Mutating an antibody Fv against a Pseudomonas DUF551 protein

How does an antibody grip a surface crowded with both kinds of charge? The site on this target, a DUF551 domain-containing protein from Pseudomonas, sets loops rich in aspartate and arginine beside strands bearing aromatic rings. Covering polar groups strips away their water, a cost that the new interface has to repay.

Target sequence: MSDWIKCSERLPPIRQHVLAYRLGRKTNDGPFFAMTCGNEHRPWRYIDGDRCDITPTHWQPLPSPPTE

Starting antibody: VH: QVQLVQSGAEVKKPGASVKVSCKASGYSFLNFGIHWVRQAPGQGLEWMGRIQVIIGITKYAPRLQDRVTMTRDTSTSTVYMELSSLRSEDTAVYYCARLILQGPRLKSVWGQGTTVTVSS VL: DVVMTQSPLSLPVTLGQPASISCKSSQSLVDSDGDNFLNWFQQRPGQSPRRLIYKGSDRDSGVPDRFSGSGSGTDFTLKISRVEAEDVGVYYCMQSEETPFTFGQGTRLEIK

In silico complex, binder last:
Amino acid sequence: MSDWIKCSERLPPIRQHVLAYRLGRKTNDGPFFAMTCGNEHRPWRYIDGDRCDITPTHWQPLPSPPTE
Amino acid sequence: QVQLVQSGAEVKKPGASVKVSCKASGYSFLNFGIHWVRQAPGQGLEWMGRIQVIIGITKYAPRLQDRVTMTRDTSTSTVYMELSSLRSEDTAVYYCARLILQGPRLKSVWGQGTTVTVSS
Amino acid sequence: DVVMTQSPLSLPVTLGQPASISCKSSQSLVDSDGDNFLNWFQQRPGQSPRRLIYKGSDRDSGVPDRFSGSGSGTDFTLKISRVEAEDVGVYYCMQSEETPFTFGQGTRLEIK
């Protein structure tokens, strides 16, 4: 079981595709595929390069692809 | 084959609404957003908005946000664009597109276009 | 909204000769990583657009290497090294840095 990493603790390497999740007080959104870019105020983008509409609170690395 | 196939041409009267469908095939439908772009006769391209399919979240061009609605049906791999309160200036060809703006080298794909004619 | 300005708007070219299209944005399209959110599309007569270039200079899959993009920030250029008959159509730049995404006016390329 992969551990979720808090975005407040660290962000993933730039342009690495990850699973992202927003854990909110009242609602939760995700999981969804995302990445970070640049040093912008809102660095999160969907994997197609569009800016995320919601800011993730957590992320985790994607598993390695299967070998068989 | 990655494909986006749109519904057929429509003729509408002013004040009506139109709903255009865009069925995706050949790729993981949930992973990518679908954008809508229109082109009035003899004119350039205008971005209308997009839907990020995985969570259903939309963003619309401000000029259209009070009249446009984009939805998806994940069971049929289809997105929809509905434009209400039609006017003659809404006469255009409407395209859906999967646009890869950054990241892996994946081909951007466009639907064949749907002609919408608004006339009295 | 980011304004995209193309020049020229009409571009007659002799077969086999180079062509060049300029696109300027009203604000920078480069992110802090150095990527430019600038795309080039080709629309042949009667067809849907197809993408040629993204990130200012990266060719899309299946696009011939006679097409190249250059520039950064606010000034971008699409070049066709040797124009062929199939290149007739309208070329659009589009910024994808900030919504709403916006296109240039288009450049009509014709064989003279």
């Amino acid at each position: 079981m992969s551990d979720w990493i808090k975005c407040s603790e660290r962000l993933p390497p730039i342009r690495q595709h990850v699973l992202a999740y927003r854990l909110g007080r009242k609602t939760n959104d995700g999981p969804f595929f995302a990445m970070t870019c640049g040093n912008e105020h809102r660095p999160w983008r969907y994997i197609d390069g569009d800016r995320c509409d919601i800011t993730p609170t957590h992320w985790q690395p994607l598993p390695s692809p299967p070998t068989e | 084959q990655v494909q986006l196939v749109q519904s057929g041409a429509e003729v509408k009267k002013p004040g009506a609404s139109v709903k255009v469908s865009c069925k995706a095939s050949g790729y993981s439908f949930l992973n990518f957003g679908i954008h809508w772009v229109r082109q009035a006769p003899g004119q350039g391209l205008e971005w209308m908005g997009r839907i990020q399919v995985i969570i259903g979240i939309t963003k619309y061009a401000p000029r259209l946000q009070d009249r446009v609605t984009m939805t998806r049906d994940t069971s049929t791999s289809t997105v929809y664009m509905e434009l209400s309160s039609l006017r003659s200036e809404d006469t255009a060809v409407y395209y859906c597109a999967r646009l890869i703006l950054q990241g892996p080298r994946l081909k951007s794909v466009w639907g064949q276009g749907t002609t919408v004619t608004v006339s009295s | 909204d980011v304004v995209m300005t193309q020049s020229p708007l009409s571009l007659p070219v002799t077969l086999g000769q180079p062509a060049s299209i300029s696109c300027k944005s009203s604000q920078s399209l480069v992110d802090s990583d150095g990527d430019n959110f600038l795309n080039w599309f080709q629309q042949r007569p009667g067809q849907s657009p197809r993408r040629l270039i993204y990130k200012g200079s990266d060719r899309d899959s299946g696009v011939p290497d006679r097409f190249s993009g250059s520039g950064s920030g606010t000034d971008f250029t699409l070049k066709i090294s040797r124009v062929e008959a199939e290149d007739v159509g309208v070329y659009y730049c589009m910024q994808s840095e900030e919504t709403p995404f916006t296109f240039g006016q288009g450049t009509r390329l014709e064989i003279k």

Every structure and every change in binding described here is a prediction, not a measurement. Antibody residues are labelled heavy or light, and all others belong to the target. Numbering runs sequentially along each chain and follows no antibody scheme.

1. Q: What does heavy Q52L do in CDR-H2? A: Computed binding goes down sharply from the starting design, which remains the current lead. The glutamine rests against target Tyr46 and hydrogen bonds to Asp48, whereas the leucine variant yields no reliable model of the complex. Leucine cannot supply that bond, a likely cause of the loss.

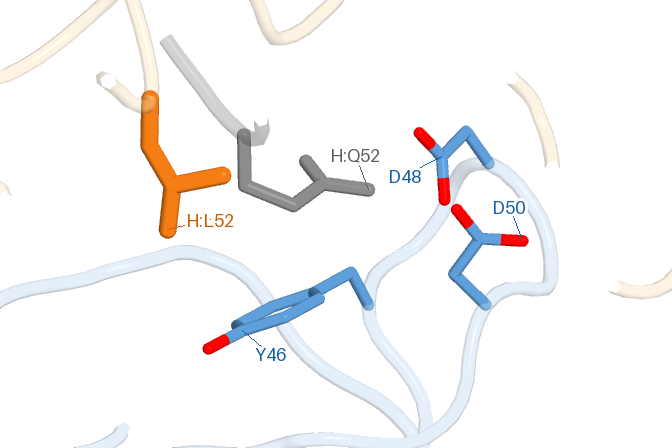
Heavy Q52L, with the old side chain gray, the new one orange, and target Tyr46, Asp48 and Asp50 blue. Only one of the repeated predictions is pictured each time, with dashes for its possible hydrogen bonds; only those that persist from model to model count as bonds in the text.

2. Q: How does heavy G103T fare in CDR-H3? A: It outperforms the start in silico and becomes the current lead. Glycine makes no lasting contact with the target, while threonine hydrogen bonds to the backbone of Ile47. A small polar side chain seems to give this loop an extra anchor.

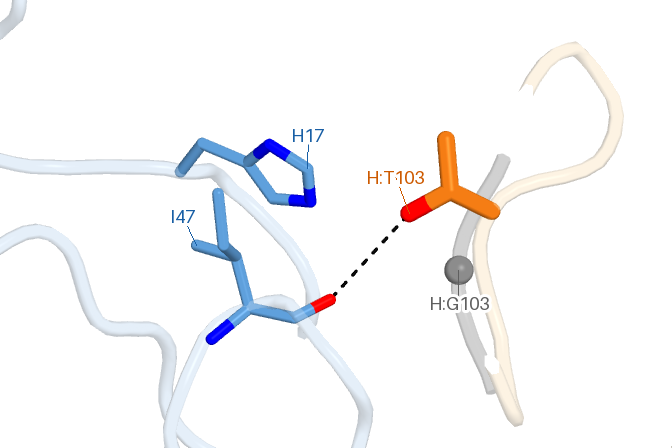
Heavy G103T near target His17 and Ile47.

3. Q: What follows when light E97Q removes a charge from CDR-L3? A: Computed binding holds about level, and the mutation is not kept. Glutamate forms salt bridges with target Arg45 and Arg51. Glutamine gives these up but hydrogen bonds to Arg51 through both backbone and side chain, which may compensate.

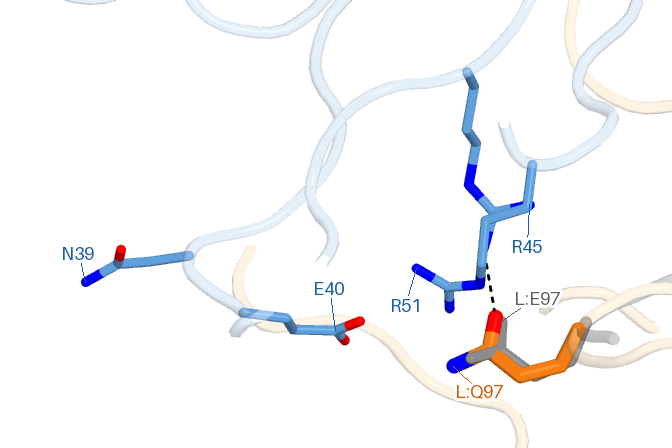
Light E97Q with target Asn39, Glu40, Arg45 and Arg51.

4. Q: And when light S32K adds a charge to CDR-L1? A: The variant roughly matches the current lead in silico, so serine stays. Its hydrogen bond to the backbone of target Gly38 gives way to a lysine that lies against Gly38 and forms a salt bridge with Glu40. The new ion pair may only just repay the lost bond and displaced water.

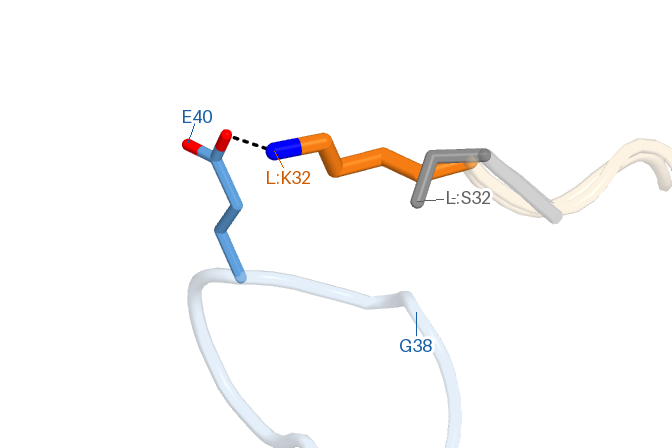
Light S32K beside target Gly38 and Glu40.

5. Q: What is the effect of light F37D in CDR-L1? A: Computed binding goes down, and the mutation is dropped. Phenylalanine leans on target Arg45, a strand residue, while aspartate finds no stable partner despite its complementary charge. Contacts gained elsewhere, including a salt bridge from light Asp31 to Arg45, do not rescue the variant. The ring's broad surface appears to matter here.

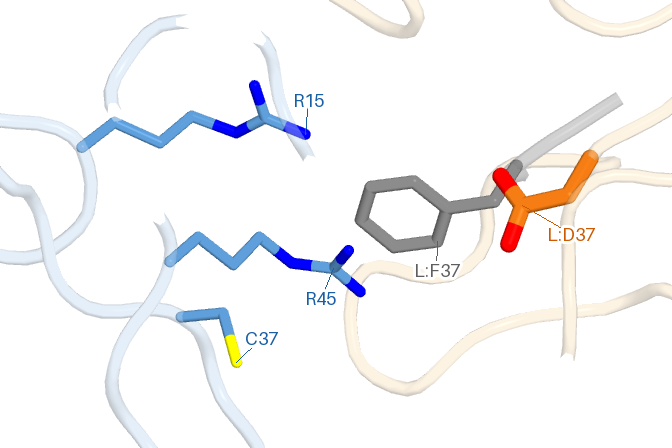
Light F37D with target Arg15, Cys37 and Arg45.

6. Q: How does heavy Q52M compare? A: It underperforms the current lead by a wide margin in silico and is set aside. Glutamine's contacts with target Tyr46 and Asp48 give way to a complex too uncertain to interpret. Methionine has similar length and flexibility, which points to the missing amide as the problem.

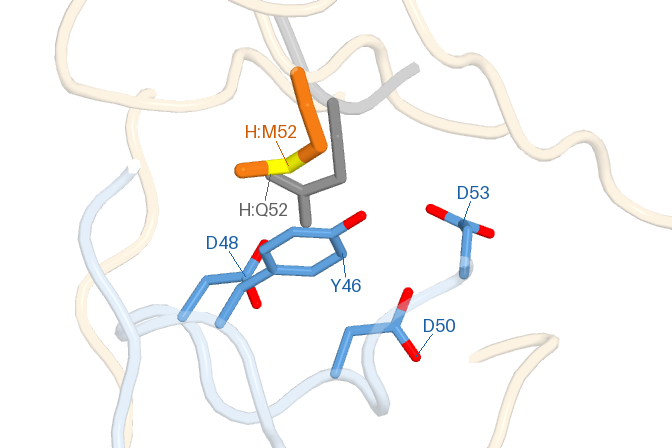
Heavy Q52M among target Tyr46, Asp48, Asp50 and Asp53.

7. Q: What happens with heavy R50W in CDR-H2? A: Computed binding falls steeply, so arginine stays. It forms salt bridges with target Asp50 and Asp53 in an acidic loop, and with tryptophan no dependable binding arrangement emerges. Lost charge, added bulk or both could be responsible.

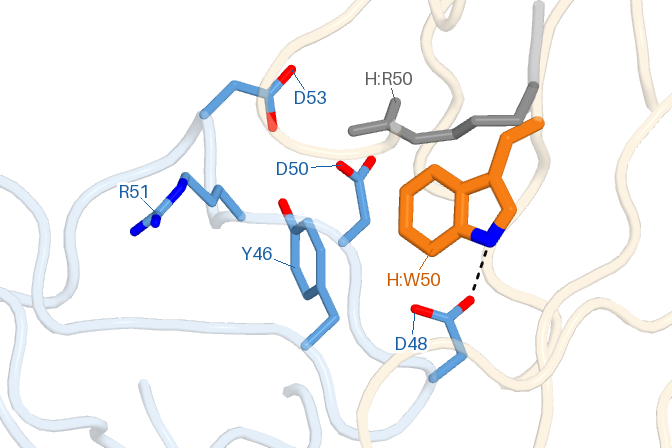
Heavy R50W with target Tyr46, Asp48, Asp50, Arg51 and Asp53.

8. Q: What about heavy R50G, which removes that side chain? A: This variant also falls far below the current lead in silico and is discarded. Glycine cannot bridge to target Asp50 and Asp53, and the antibody again has no trustworthy placement. Bulk alone cannot explain both results, so the lost charge is the likelier cause.

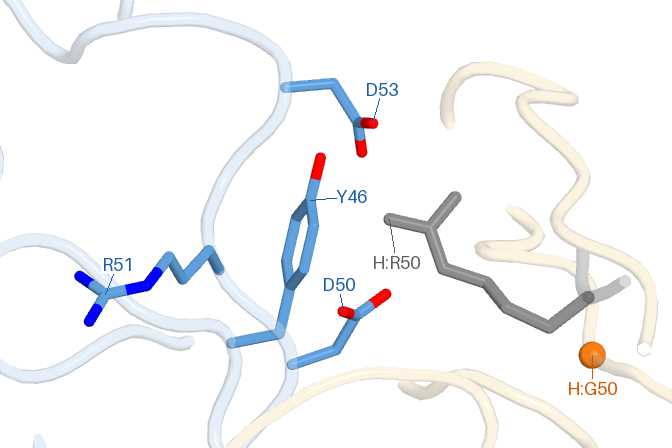
Heavy R50G near target Tyr46, Asp50, Arg51 and Asp53.

9. Q: What comes of adding a hydroxyl with light F37Y? A: Computed binding goes up, making this the current lead. Tyrosine keeps the ring against target Arg45 and adds a hydrogen bond to it. Nearby, light Asp31 gains salt bridges to Arg45 and Arg51 and a hydrogen bond to Asn39, while light Asp33 loses its bond to the Gly38 backbone. The benefit may come from both the hydroxyl and this rearrangement.

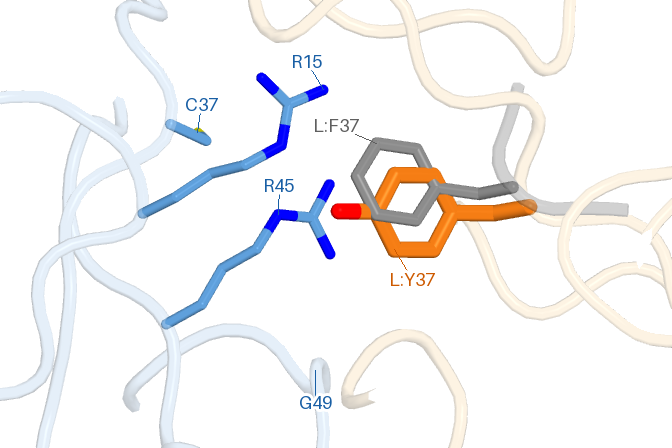
Light F37Y with target Arg15, Cys37, Arg45 and Gly49.

10. Q: How does heavy N31L perform in CDR-H1? A: It outperforms the current lead in silico and is carried forward. Asparagine and leucine both sit against target Phe33, so no new partner explains the gain. A nonpolar side chain plausibly suits that aromatic ring better than an amide does.

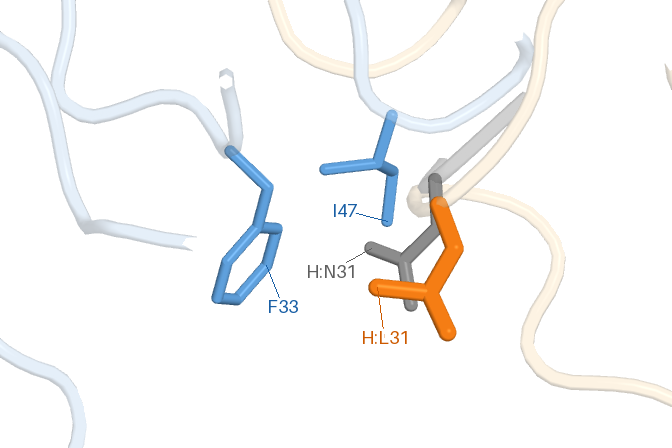
Heavy N31L beside target Phe33 and Ile47.

11. Q: Does heavy I54L in CDR-H2 make a difference? A: Computed binding is essentially unchanged, and isoleucine is retained. Both isomers nestle against target Phe32 and Phe33, suggesting that this hydrophobic patch accepts either branching pattern.

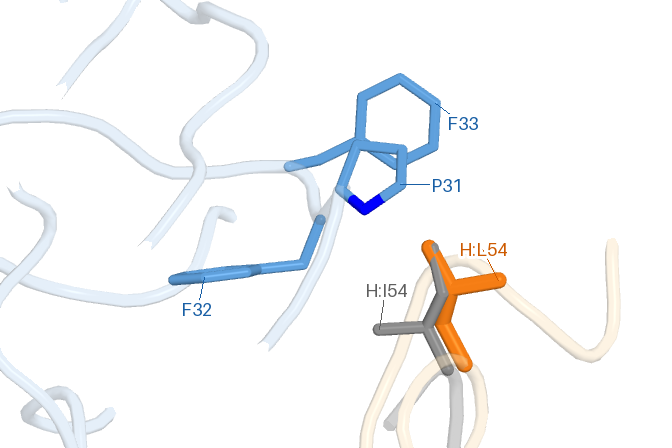
Heavy I54L with target Pro31, Phe32 and Phe33.

12. Q: Where does heavy Q52H rank? A: It underperforms the current lead in silico and is not adopted. Histidine preserves the contact with target Tyr46 but lacks glutamine's hydrogen bond to Asp48. Heavy Ile54 also loses touch with Phe33, while heavy Ile57 picks up target Ile54. Polarity alone seems insufficient, perhaps because the rigid ring cannot place a donor where the amide does.

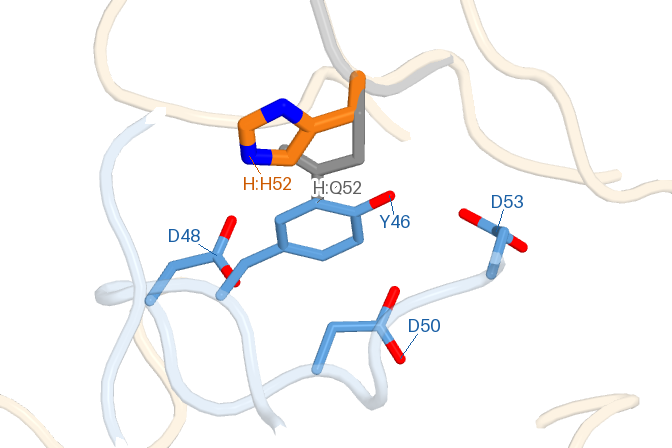
Heavy Q52H near target Tyr46, Asp48, Asp50 and Asp53.

13. Q: What does the reversion light Y37F do in this background? A: Computed binding goes down, so tyrosine stays. Phenylalanine still touches target Arg45 but cannot hydrogen bond to it, and light Asp31 loses its links to Asn39, Arg45 and Arg51. Light Ser32 and light Asp33 regain bonds to the Gly38 backbone, and the latter pairs with Arg15, apparently without making up the difference.

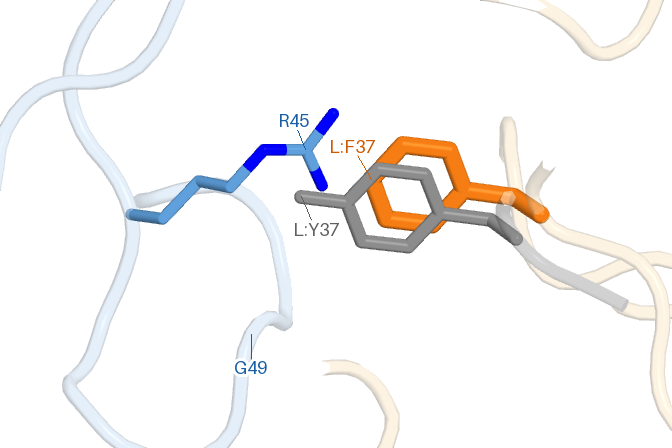
Light Y37F beside target Arg45 and Gly49.

14. Q: How does a larger ring fare in CDR-L3, with light F101W? A: The variant underperforms in silico, leaving the current lead in place. Phenylalanine only grazes target Asp50, whereas tryptophan presses against it and donates a hydrogen bond. However, heavy Leu101 loses contact with Gly49 and Asp50, heavy Phe32 loses Asp48, and light Lys55 comes near the similarly charged Arg15. The larger ring may gain its bond at the expense of the surrounding fit.

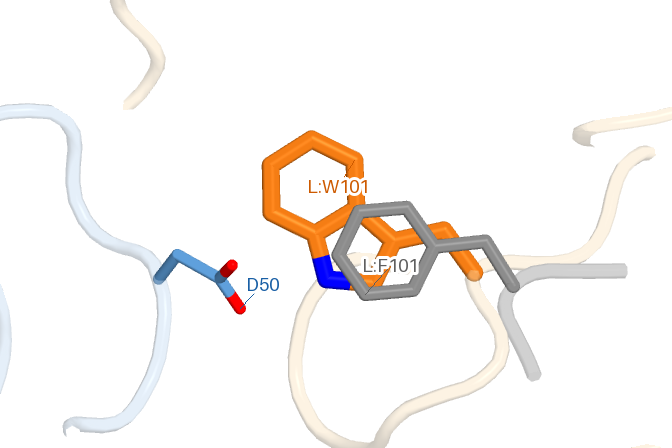
Light F101W next to target Asp50.

15. Q: What results from heavy R50N, a neutral polar replacement? A: Computed binding drops far below that of the current lead, which stands. A hydrogen bond to target Asp50 replaces the salt bridges to Asp50 and Asp53. Heavy Lys59 now pairs with Asp50, but heavy Phe32, heavy Ile54 and heavy Leu101 each lose some packing. A short amide seems a poor substitute for arginine's charge and reach.

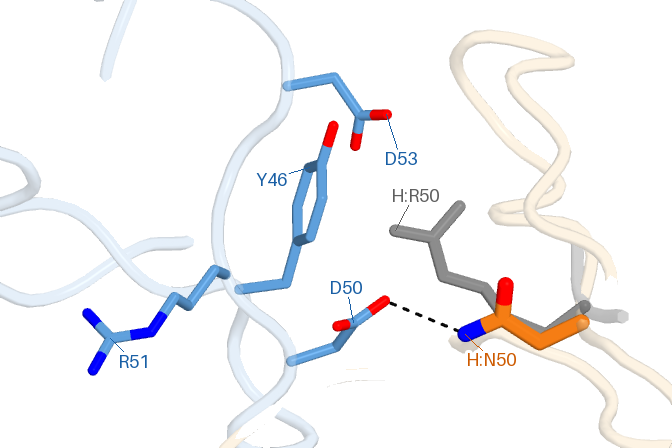
Heavy R50N with target Tyr46, Asp50, Arg51 and Asp53.

16. Q: And heavy R50A? A: It underperforms severely in silico, so arginine is kept. Alanine has no persistent target contact in place of the salt bridges, and heavy Phe32 parts from Asp48. Heavy Lys59 again pairs with Asp50, but a nearby positive charge apparently cannot do the arginine's job.

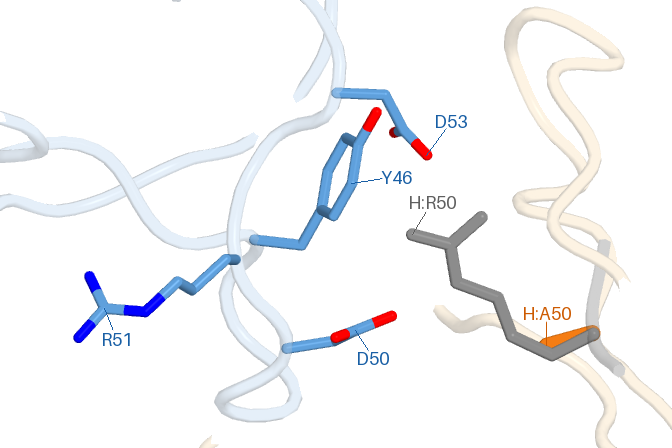
Heavy R50A among target Tyr46, Asp50, Arg51 and Asp53.

17. Q: What does heavy I57R bring to CDR-H2? A: Computed binding stays about the same, and the current lead is unchanged. Isoleucine touches target Asp53, while arginine also forms a salt bridge with it and reaches target Ile54. Other contacts appear too, including a hydrogen bond from heavy Gln52 to Asp50. These gains do not explain the level result, though desolvating and ordering a long charged side chain may offset them.

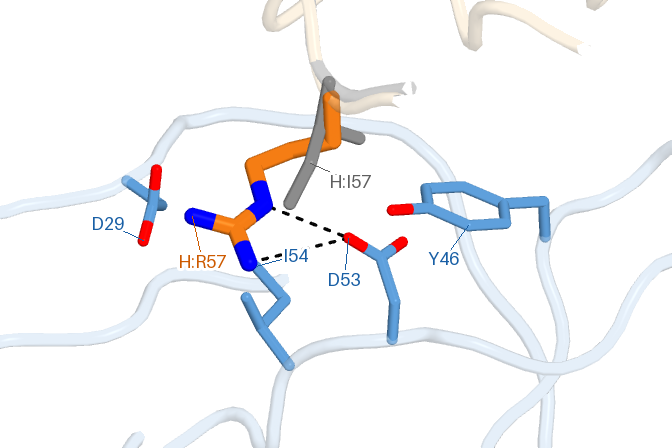
Heavy I57R with target Asp29, Tyr46, Asp53 and Ile54.

The best design of the series carries heavy G103T, light F37Y and heavy N31L. It far outperforms the start in silico, and its interface is modelled with confidence.

Final antibody: VH: QVQLVQSGAEVKKPGASVKVSCKASGYSFLLFGIHWVRQAPGQGLEWMGRIQVIIGITKYAPRLQDRVTMTRDTSTSTVYMELSSLRSEDTAVYYCARLILQTPRLKSVWGQGTTVTVSS VL: DVVMTQSPLSLPVTLGQPASISCKSSQSLVDSDGDNYLNWFQQRPGQSPRRLIYKGSDRDSGVPDRFSGSGSGTDFTLKISRVEAEDVGVYYCMQSEETPFTFGQGTRLEIK

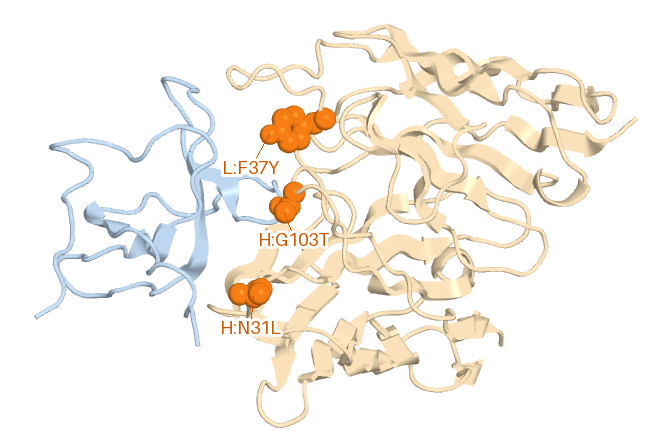
The final complex, with the target pale blue, the antibody pale orange and the side chains that differ from the start as orange spheres.

What does this target want from a binder? At its acidic loop, the predictions favor arginine at heavy 50 to pair with Asp50 and Asp53, and glutamine at heavy 52 to hydrogen bond to Asp48. Every replacement tried at either position lowers computed binding. The backbones of heavy Gly33 and heavy Leu101 also hold Asp48, and threonine is favored at heavy 103, where it reaches the Ile47 backbone.

Over the target's aromatic patch, the predictions favor nonpolar side chains: leucine at heavy 31, and isoleucine or leucine at heavy 54. Against Arg45 they favor tyrosine at light 37, offering both ring and hydroxyl, with acidic light-chain residues around it meeting the target's arginines. They argue against aspartate at light 37 and tryptophan at light 101. The charge changes tried at light 32, light 97 and heavy 57 make little computed difference, so a salt bridge should be judged by where it sits and what it displaces.